The surface that the nanobody covers on its target, the ESX secretion-associated protein EspG from Actinomycetes, combines a helical face with the edges of several strands. Greasy side chains lie among many arginines and a few acidic residues, so both hydrophobic and charged contacts are possible. The binding effects described here are computed predictions; nothing was measured at the bench, and neither the structures nor the outcomes have been tested. Residues are numbered sequentially along each chain, not by an antibody scheme.

Target, EspG: MVASYSNYGTPFQDIPRELEAAEQRCRDRGLIRFGGKVVDELQELLSIYSRTSVEYDLRFSAKKGTELRAAVCRSGDSAVRTVVDGDRVLLDPVRPSDLIPAIVGVLPQHPPAKIRPPINVDLAEMRAAMADVRRRGVEDDRAIEEAVRARGVNVSAFRRVNQLLSGPRLGLGELGVTIWDERGKEHRGEQTIRIIDLPAGRTAVYNSGTQRMFAGADLGTFNRVLSELTKQTQRQAAWEYQY

Starting nanobody: EVQLVESGGGLVQPGGSLRLSCAASGRTDSISIMAWFRQAPGQEREFVAGINYSGDNTLYADSVRGRFTNSRDNSKNTLYLQMNSLRAEDTAVYYCAAEEPFFKIIEAHDGFYDYWGQGTLVTVSS

In the starting model, CDR1 lay near R127, A131 and R134 on a target helix, and Y53 of CDR2 also met R134. CDR3 supplied most of the interface. Its F102 and F103 covered target residues V121, L123, M126 and L165, while F112 rested against L172 and I196. Around them, binder acids E100, E107, D110 and D114 paired with target arginines, and binder K104 paired with target D141. This design was the first incumbent, against which the first variant was compared.

## E100→L with F112→W

Both replacements fell in CDR3. E100 formed a salt bridge with the target's R127 and also touched L123 and R212; F112 covered L172 and I196. The variant was predicted to bind worse than the incumbent, which was retained. In the shifted pose, L100 still touched R127 and W112 kept both hydrophobic neighbours while adding R194. Leucine carries no charge, so the lost pairing with R127 probably contributed, though the two effects were not separated.

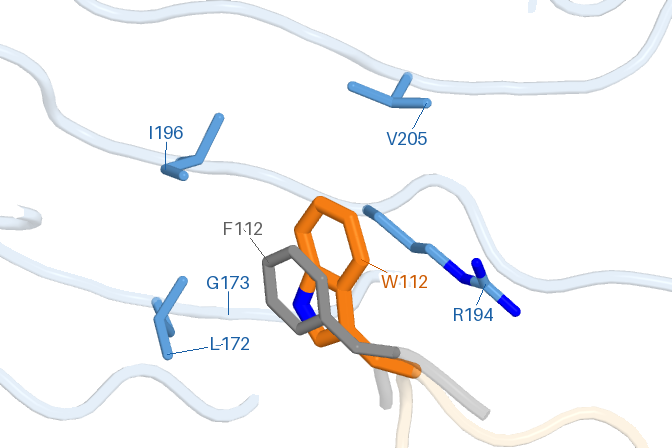
Close-up of F112→W near target residues L172, R194 and I196, with the old side chain in gray, the new one in orange and the target's residues in blue. These views use one predicted model apiece and draw its polar contacts as dashes; a bond that most other predictions lack is treated as absent in the text.

## D29→Q with F103→W and F112→P

In CDR1, D29 rested on target A131 and its backbone hydrogen-bonded to R134. In CDR3, F103 lay against L165, and F112 against L172 and I196. Together the three replacements were predicted to be strongly deleterious, and the incumbent stood. The variant could not be placed reliably on the target, so its new contacts cannot be read. Proline at 112 has no aromatic ring to cover L172 and I196, which may have been part of the cost.

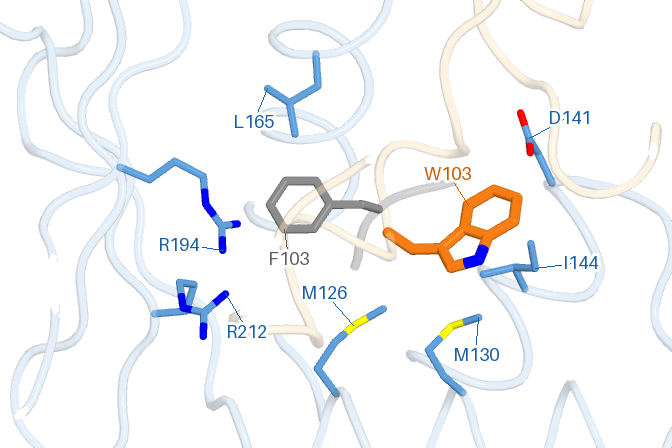
Close-up of F103→W with target residues M126, M130, I144 and L165.

## S30→D with F112→Y

S30 in CDR1 touched the target's R127, and its backbone hydrogen-bonded to R134; F112 again covered L172 and I196. Predicted binding was greatly reduced, and the incumbent was kept. No dependable arrangement emerged for either new side chain. Charge alone would have favoured an aspartate near two arginines, so simple electrostatics does not account for the result, and the contacts leave its cause open.

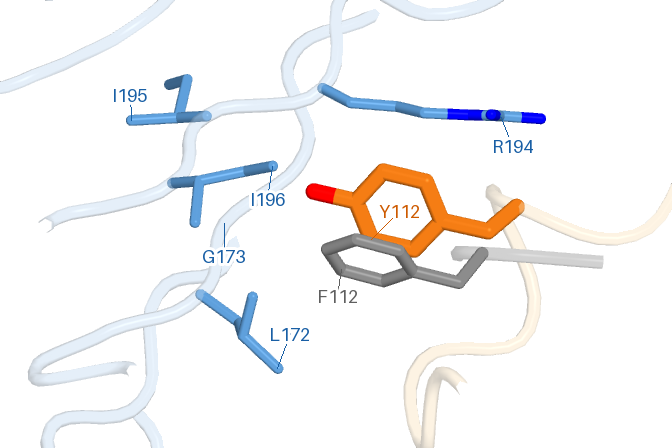
Close-up of F112→Y with target residues L172, R194 and I196.

## S32→P with F102→N and E107→D

S32 of CDR1 made only marginal contact with target R134. F102 was far more engaged, touching V121, L123, M126 and R212, and E107 formed a salt bridge with R169. By the score this variant was far inferior to the incumbent, which remained in place. The modelled complex was too uncertain to show what replaced those contacts. Asparagine is smaller and more polar than phenylalanine, a likely handicap beside V121, L123 and M126, but the other two replacements may also have contributed.

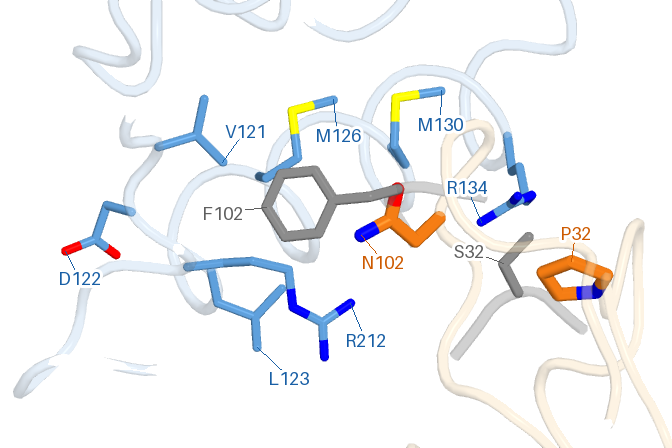
Close-up of F102→N and S32→P with target residues V121, L123, M126 and R134.

## D29→V with Y53→L and F112→W

D29 touched target A131 and hydrogen-bonded through its backbone to R134, which Y53 of CDR2 also contacted. F112 occupied its usual place on L172 and I196. The combination was predicted to bind worse, leaving the incumbent unchanged. The pose shifted, and V29 lost steady contact with the target. L53 reached V133 and R134, with a backbone hydrogen bond to E139; binder N52 also bonded to E139, and binder R72 came near the like-charged R134. W112 touched L165 and I196 but no longer L172. These gains evidently did not compensate, although the contacts do not show which loss mattered most.

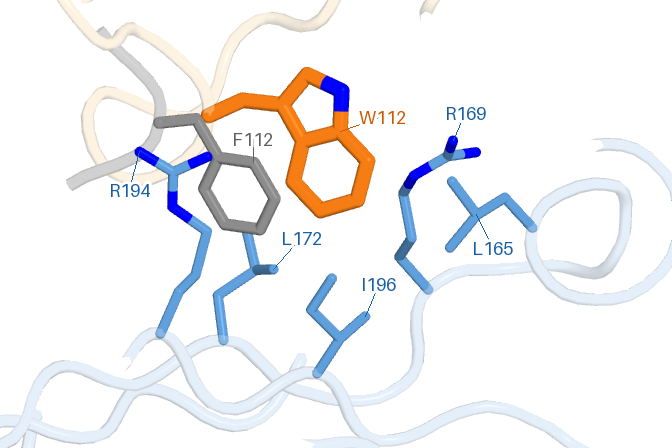
Close-up of F112→W with target residues L165, L172 and I196.

## S30→A with E100→H and F112→V

The three incumbent residues were S30, beside R127 and backbone-bonded to R134; E100, in a salt bridge with R127; and F112, on L172 and I196. This variant was far inferior by the score, so nothing was carried forward. Its position on the target was not predicted with confidence. Histidine cannot supply glutamate's negative charge opposite R127, which may have weakened that part of the interface, while valine offered less surface than phenylalanine at 112.

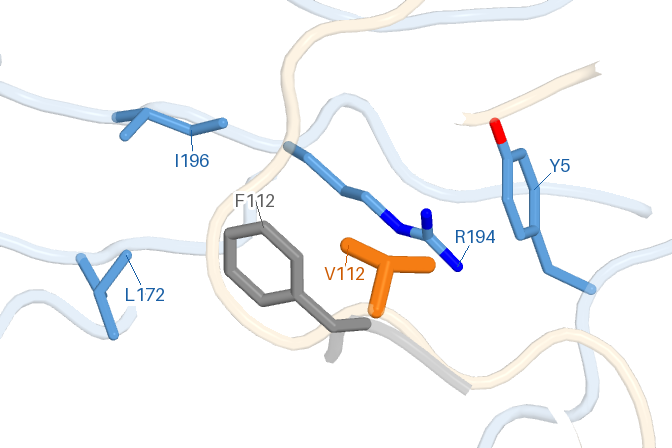
Close-up of F112→V near target residues L172, R194 and I196, with the variant laid onto the earlier design's pose.

## I31→L with F102→Q and F103→K

I31 contributed a backbone hydrogen bond to target R134. F102 touched V121, L123, M126 and R212, and its neighbour F103 lay on L165. The replacements were jointly predicted to be strongly deleterious, and the incumbent survived. No trustworthy pose was obtained. The likeliest liability was the pair in CDR3, where a polar glutamine and a charged lysine replaced two aromatic rings facing largely hydrophobic target residues.

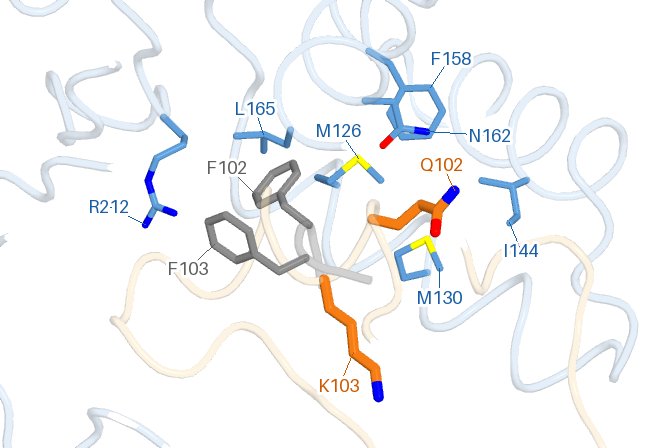
Close-up of F102→Q and F103→K with target residues M126, M130, F158 and L165.

## E107→I with A108→E and H109→F

Three consecutive CDR3 residues changed. E107 held a salt bridge with target R169, A108 had no steady contact, and H109 touched L172. Predicted binding was improved, and this variant became the incumbent, carrying all three replacements forward. In the shifted pose I107 lay on R169 and L172, while E108 took over the salt bridge with R169. F109 spread over R59, S61, L172, G173 and E174. Outside CDR3, S54 hydrogen-bonded to E139 and binder D62 paired with target K64. The broader contact of a larger, more hydrophobic side chain at 109 is a plausible source of the gain, but the three effects were not isolated.

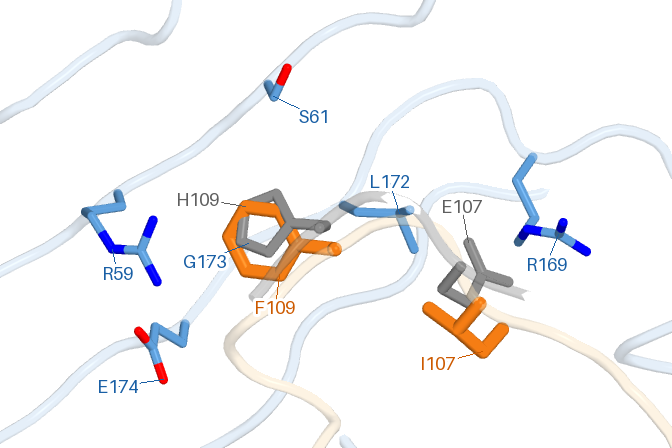
Close-up of H109→F and E107→I with target residues R59, S61, R169, L172 and E174.

## P101→F with I105→Q

In the new incumbent, P101 rested on the target's R127 and M130, and I105 on L165. The double replacement was superior by the score and was carried forward as the next incumbent. F101 kept both earlier contacts and added L123 and M126, whereas Q105 made only slight contact with S166 and R169. F103 gained I196 but lost V161, and the S54 bonds to E139 disappeared. Phenylalanine's larger hydrophobic surface probably helped at 101; the contribution of Q105 remains unresolved.

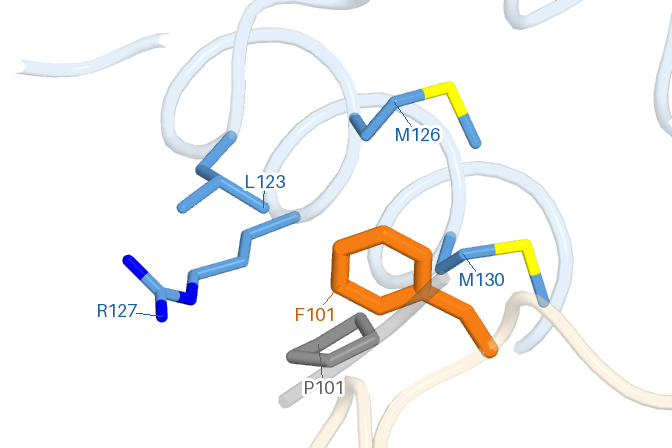
Close-up of P101→F with target residues L123, M126, R127 and M130.

## I31→F with F103→W and G111→L

I31 and G111 each gave a backbone hydrogen bond, to target R134 and R194 respectively, and F103 lay on L165 and I196. The triple variant was predicted to bind far worse, so the incumbent held. Both backbone bonds persisted, and W103 kept its two neighbours. L111, however, now touched R59, G173 and E174, while F109 lost its contacts with R59, S61 and G173. The bulk of leucine in place of glycine may therefore have displaced F109, despite a new bond from Q105 to the backbone of S166.

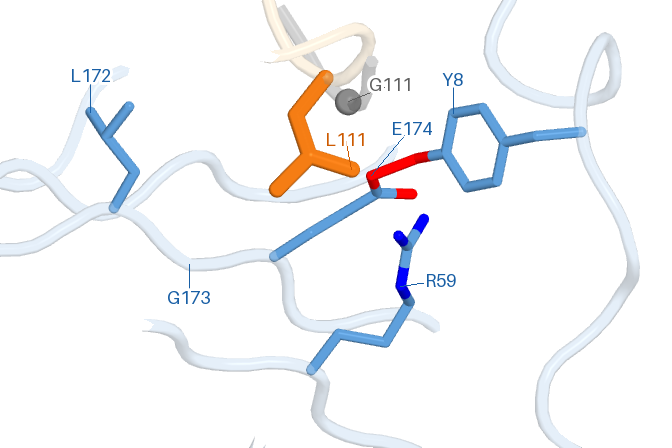
Close-up of G111→L with target residues R59, L172, G173 and E174.

## Y53→W with Q105→R

Y53 touched the target's R134 and E139, and Q105 grazed S166 and R169. The pair was predicted to be neutral, and the incumbent was not replaced. W53 reproduced the contacts of tyrosine. The side chain of R105 hydrogen-bonded to the backbone of S166 and G167, and its own backbone bonded to R169. Those gains may have been offset by the repulsion expected between two arginines.

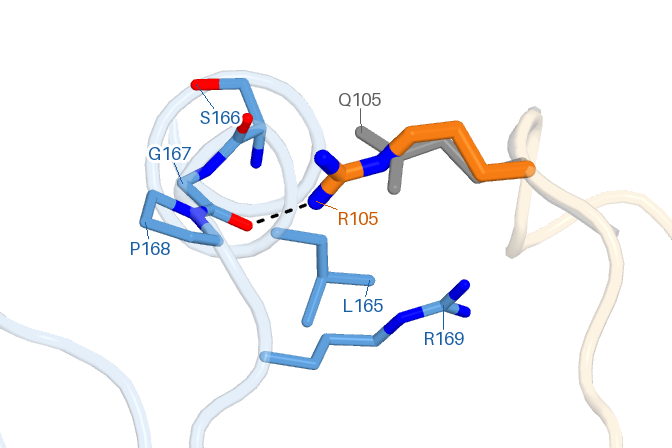
Close-up of Q105→R with target residues L165, S166, G167 and R169.

## D56→S with I107→P and F109→H

D56 in CDR2 had no steady target contact, and I107 made slight contact with R169 and L172. F109 spanned R59, S61, L172, G173 and E174. Predicted binding was greatly reduced, and the incumbent was kept. S56 and P107 made no steady contact, and H109 retained only L172. The pose moved, costing F102 its contacts with V121 and R212 and F112 its backbone bond to R194. Histidine's smaller, more polar ring probably covered this patch less well than phenylalanine.

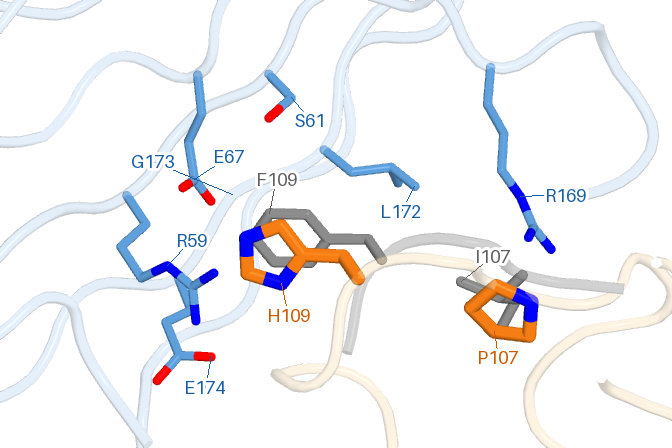
Close-up of F109→H and I107→P with target residues R59, S61, L172 and E174.

## E100→L with F109→P and D110→G

E100 and D110 formed salt bridges with target R127 and R59, and D110 also lay near the like-charged E174. F109 covered the patch from R59 to E174. The variant proved far inferior by the score, and the incumbent stayed. The prediction settled on no reliable placement. Two negative charges facing arginines had been removed along with an aromatic ring, and losing those pairings is a reasonable, though unisolated, explanation.

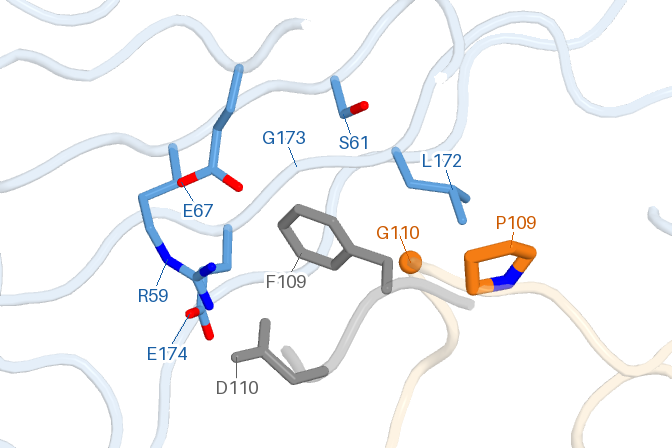
Close-up of F109→P and D110→G near target residues R59, S61, L172 and E174, with the variant laid onto the earlier design's pose.

## I107→E with F109→S and F112→E

I107 made little contact, while F109 held its broad patch. F112 touched the target's L172, R194 and I196 and hydrogen-bonded through its backbone to R194. The outcome was strongly deleterious by prediction, with no change of incumbent. The new contacts could not be assigned with any assurance. Serine is much smaller than phenylalanine and would be expected to leave much of the 109 patch uncovered.

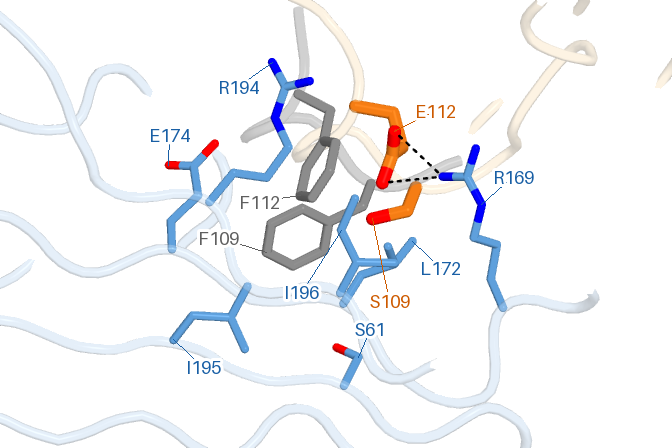
Close-up of F112→E and F109→S with target residues S61, L172, E174, R194 and I196.

## K104→Y with F109→Q and Y113→D

K104 paired with target D141, F109 covered R59, S61, L172, G173 and E174, and Y113 lightly touched R194. This variant, too, was predicted to bind far worse, and the incumbent was retained. Its modelled pose was not dependable. Tyrosine lacks the positive charge that lysine had presented to D141, and this may have contributed alongside the loss of the ring at 109.

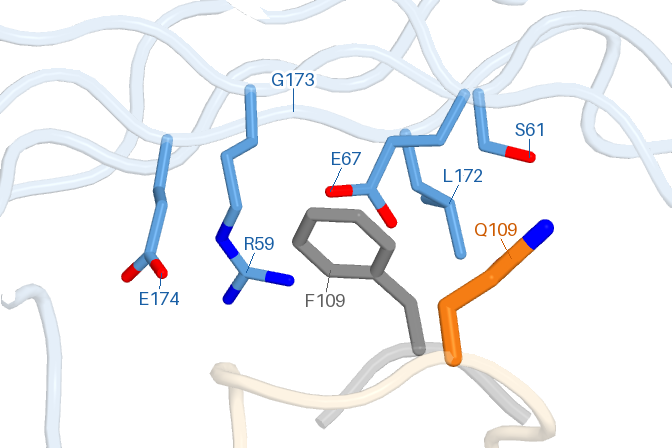
Close-up of F109→Q near target residues R59, S61, L172 and E174, with the variant laid onto the earlier design's pose.

## D56→S with Q105→H and D114→N

D56 again began without steady contact, and Q105 only grazed S166 and R169. D114 formed salt bridges with target R194 and R212. The combination was predicted to be beneficial and became the incumbent. S56 hydrogen-bonded to D141, and N114 retained a hydrogen bond to R194. H105 touched N162, L165 and S166, with a side-chain bond to the backbone of N162. The pose shifted: Y53 gained M130, and S54 gained D140 and a bond to D141, while D29 lost A131 and R134 and F101 lost L123. The fuller contacts of H105 offer one plausible reason, unseparated from the other changes.

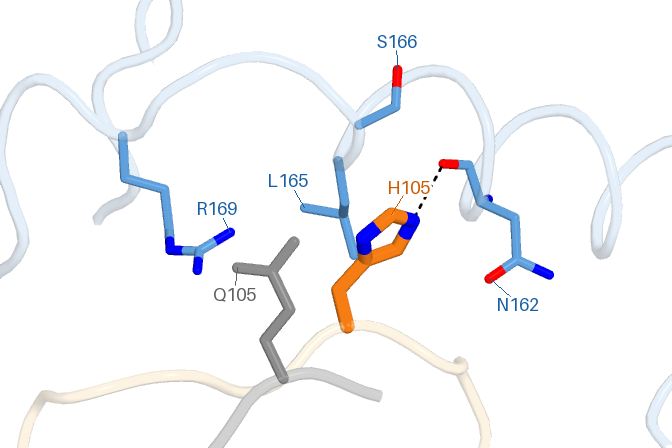
Close-up of Q105→H with target residues N162, L165, S166 and R169.

## The best design and what the target favours

This last variant was the best overall, and its predicted binding was far better than that of the starting nanobody. It carried S56, F101, H105, I107, E108, F109 and N114.

Final nanobody: EVQLVESGGGLVQPGGSLRLSCAASGRTDSISIMAWFRQAPGQEREFVAGINYSGSNTLYADSVRGRFTNSRDNSKNTLYLQMNSLRAEDTAVYYCAAEEFFFKHIIEFDGFYNYWGQGTLVTVSS

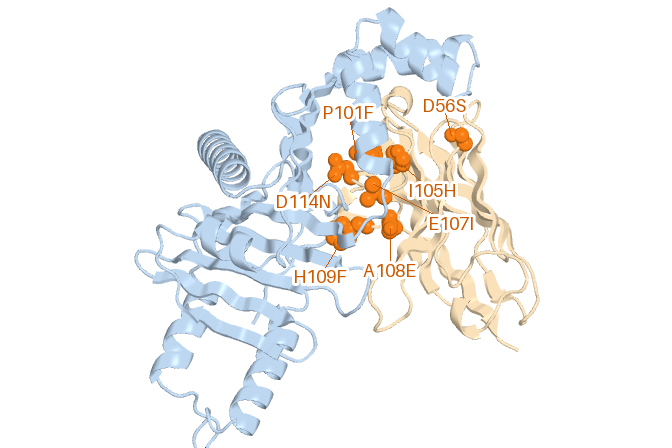
The whole final complex, with the target in pale blue, the binder in pale orange and the side chains that differ from the start shown as orange spheres.

The predictions favour an aromatic CDR3 core bordered by acids. Phenylalanine suited 102 and 103, which in the final model covered V121, L123, M126, M130, F158 and V161; polar or charged replacements there appeared only in losing sets, as did tryptophan at 103. Phenylalanine also looked best at 109, across R59 to E174, and at 112, beside R194 and I196. Every substitute for either accompanied a predicted loss, though always with other changes. F101 and H105 arrived in improved sets, and R105 was tolerated alongside W53.

Acidic side chains are favoured opposite the target's arginines: E100 to R127, E108 to R169, D110 to R59, and E99 to R194 and R212. Losing the acid at 100 or 110 never coincided with a gain. At 114, by contrast, asparagine was accepted. Position 107 appears to suit isoleucine, with less certainty, and G111 is best left small.

In CDR1, T28 and I31 bonded to R134 through their backbones, and no replacement at 29 to 32 appeared in an improved design. In CDR2, Y53 could become tryptophan without predicted loss, whereas leucine appeared only in a poorer set. S56 featured in both a poor and an improved variant, so its own effect remains unknown. The predictions therefore advise against polar substitutions in the aromatic core, loss of the acids facing arginines, and bulk at 111.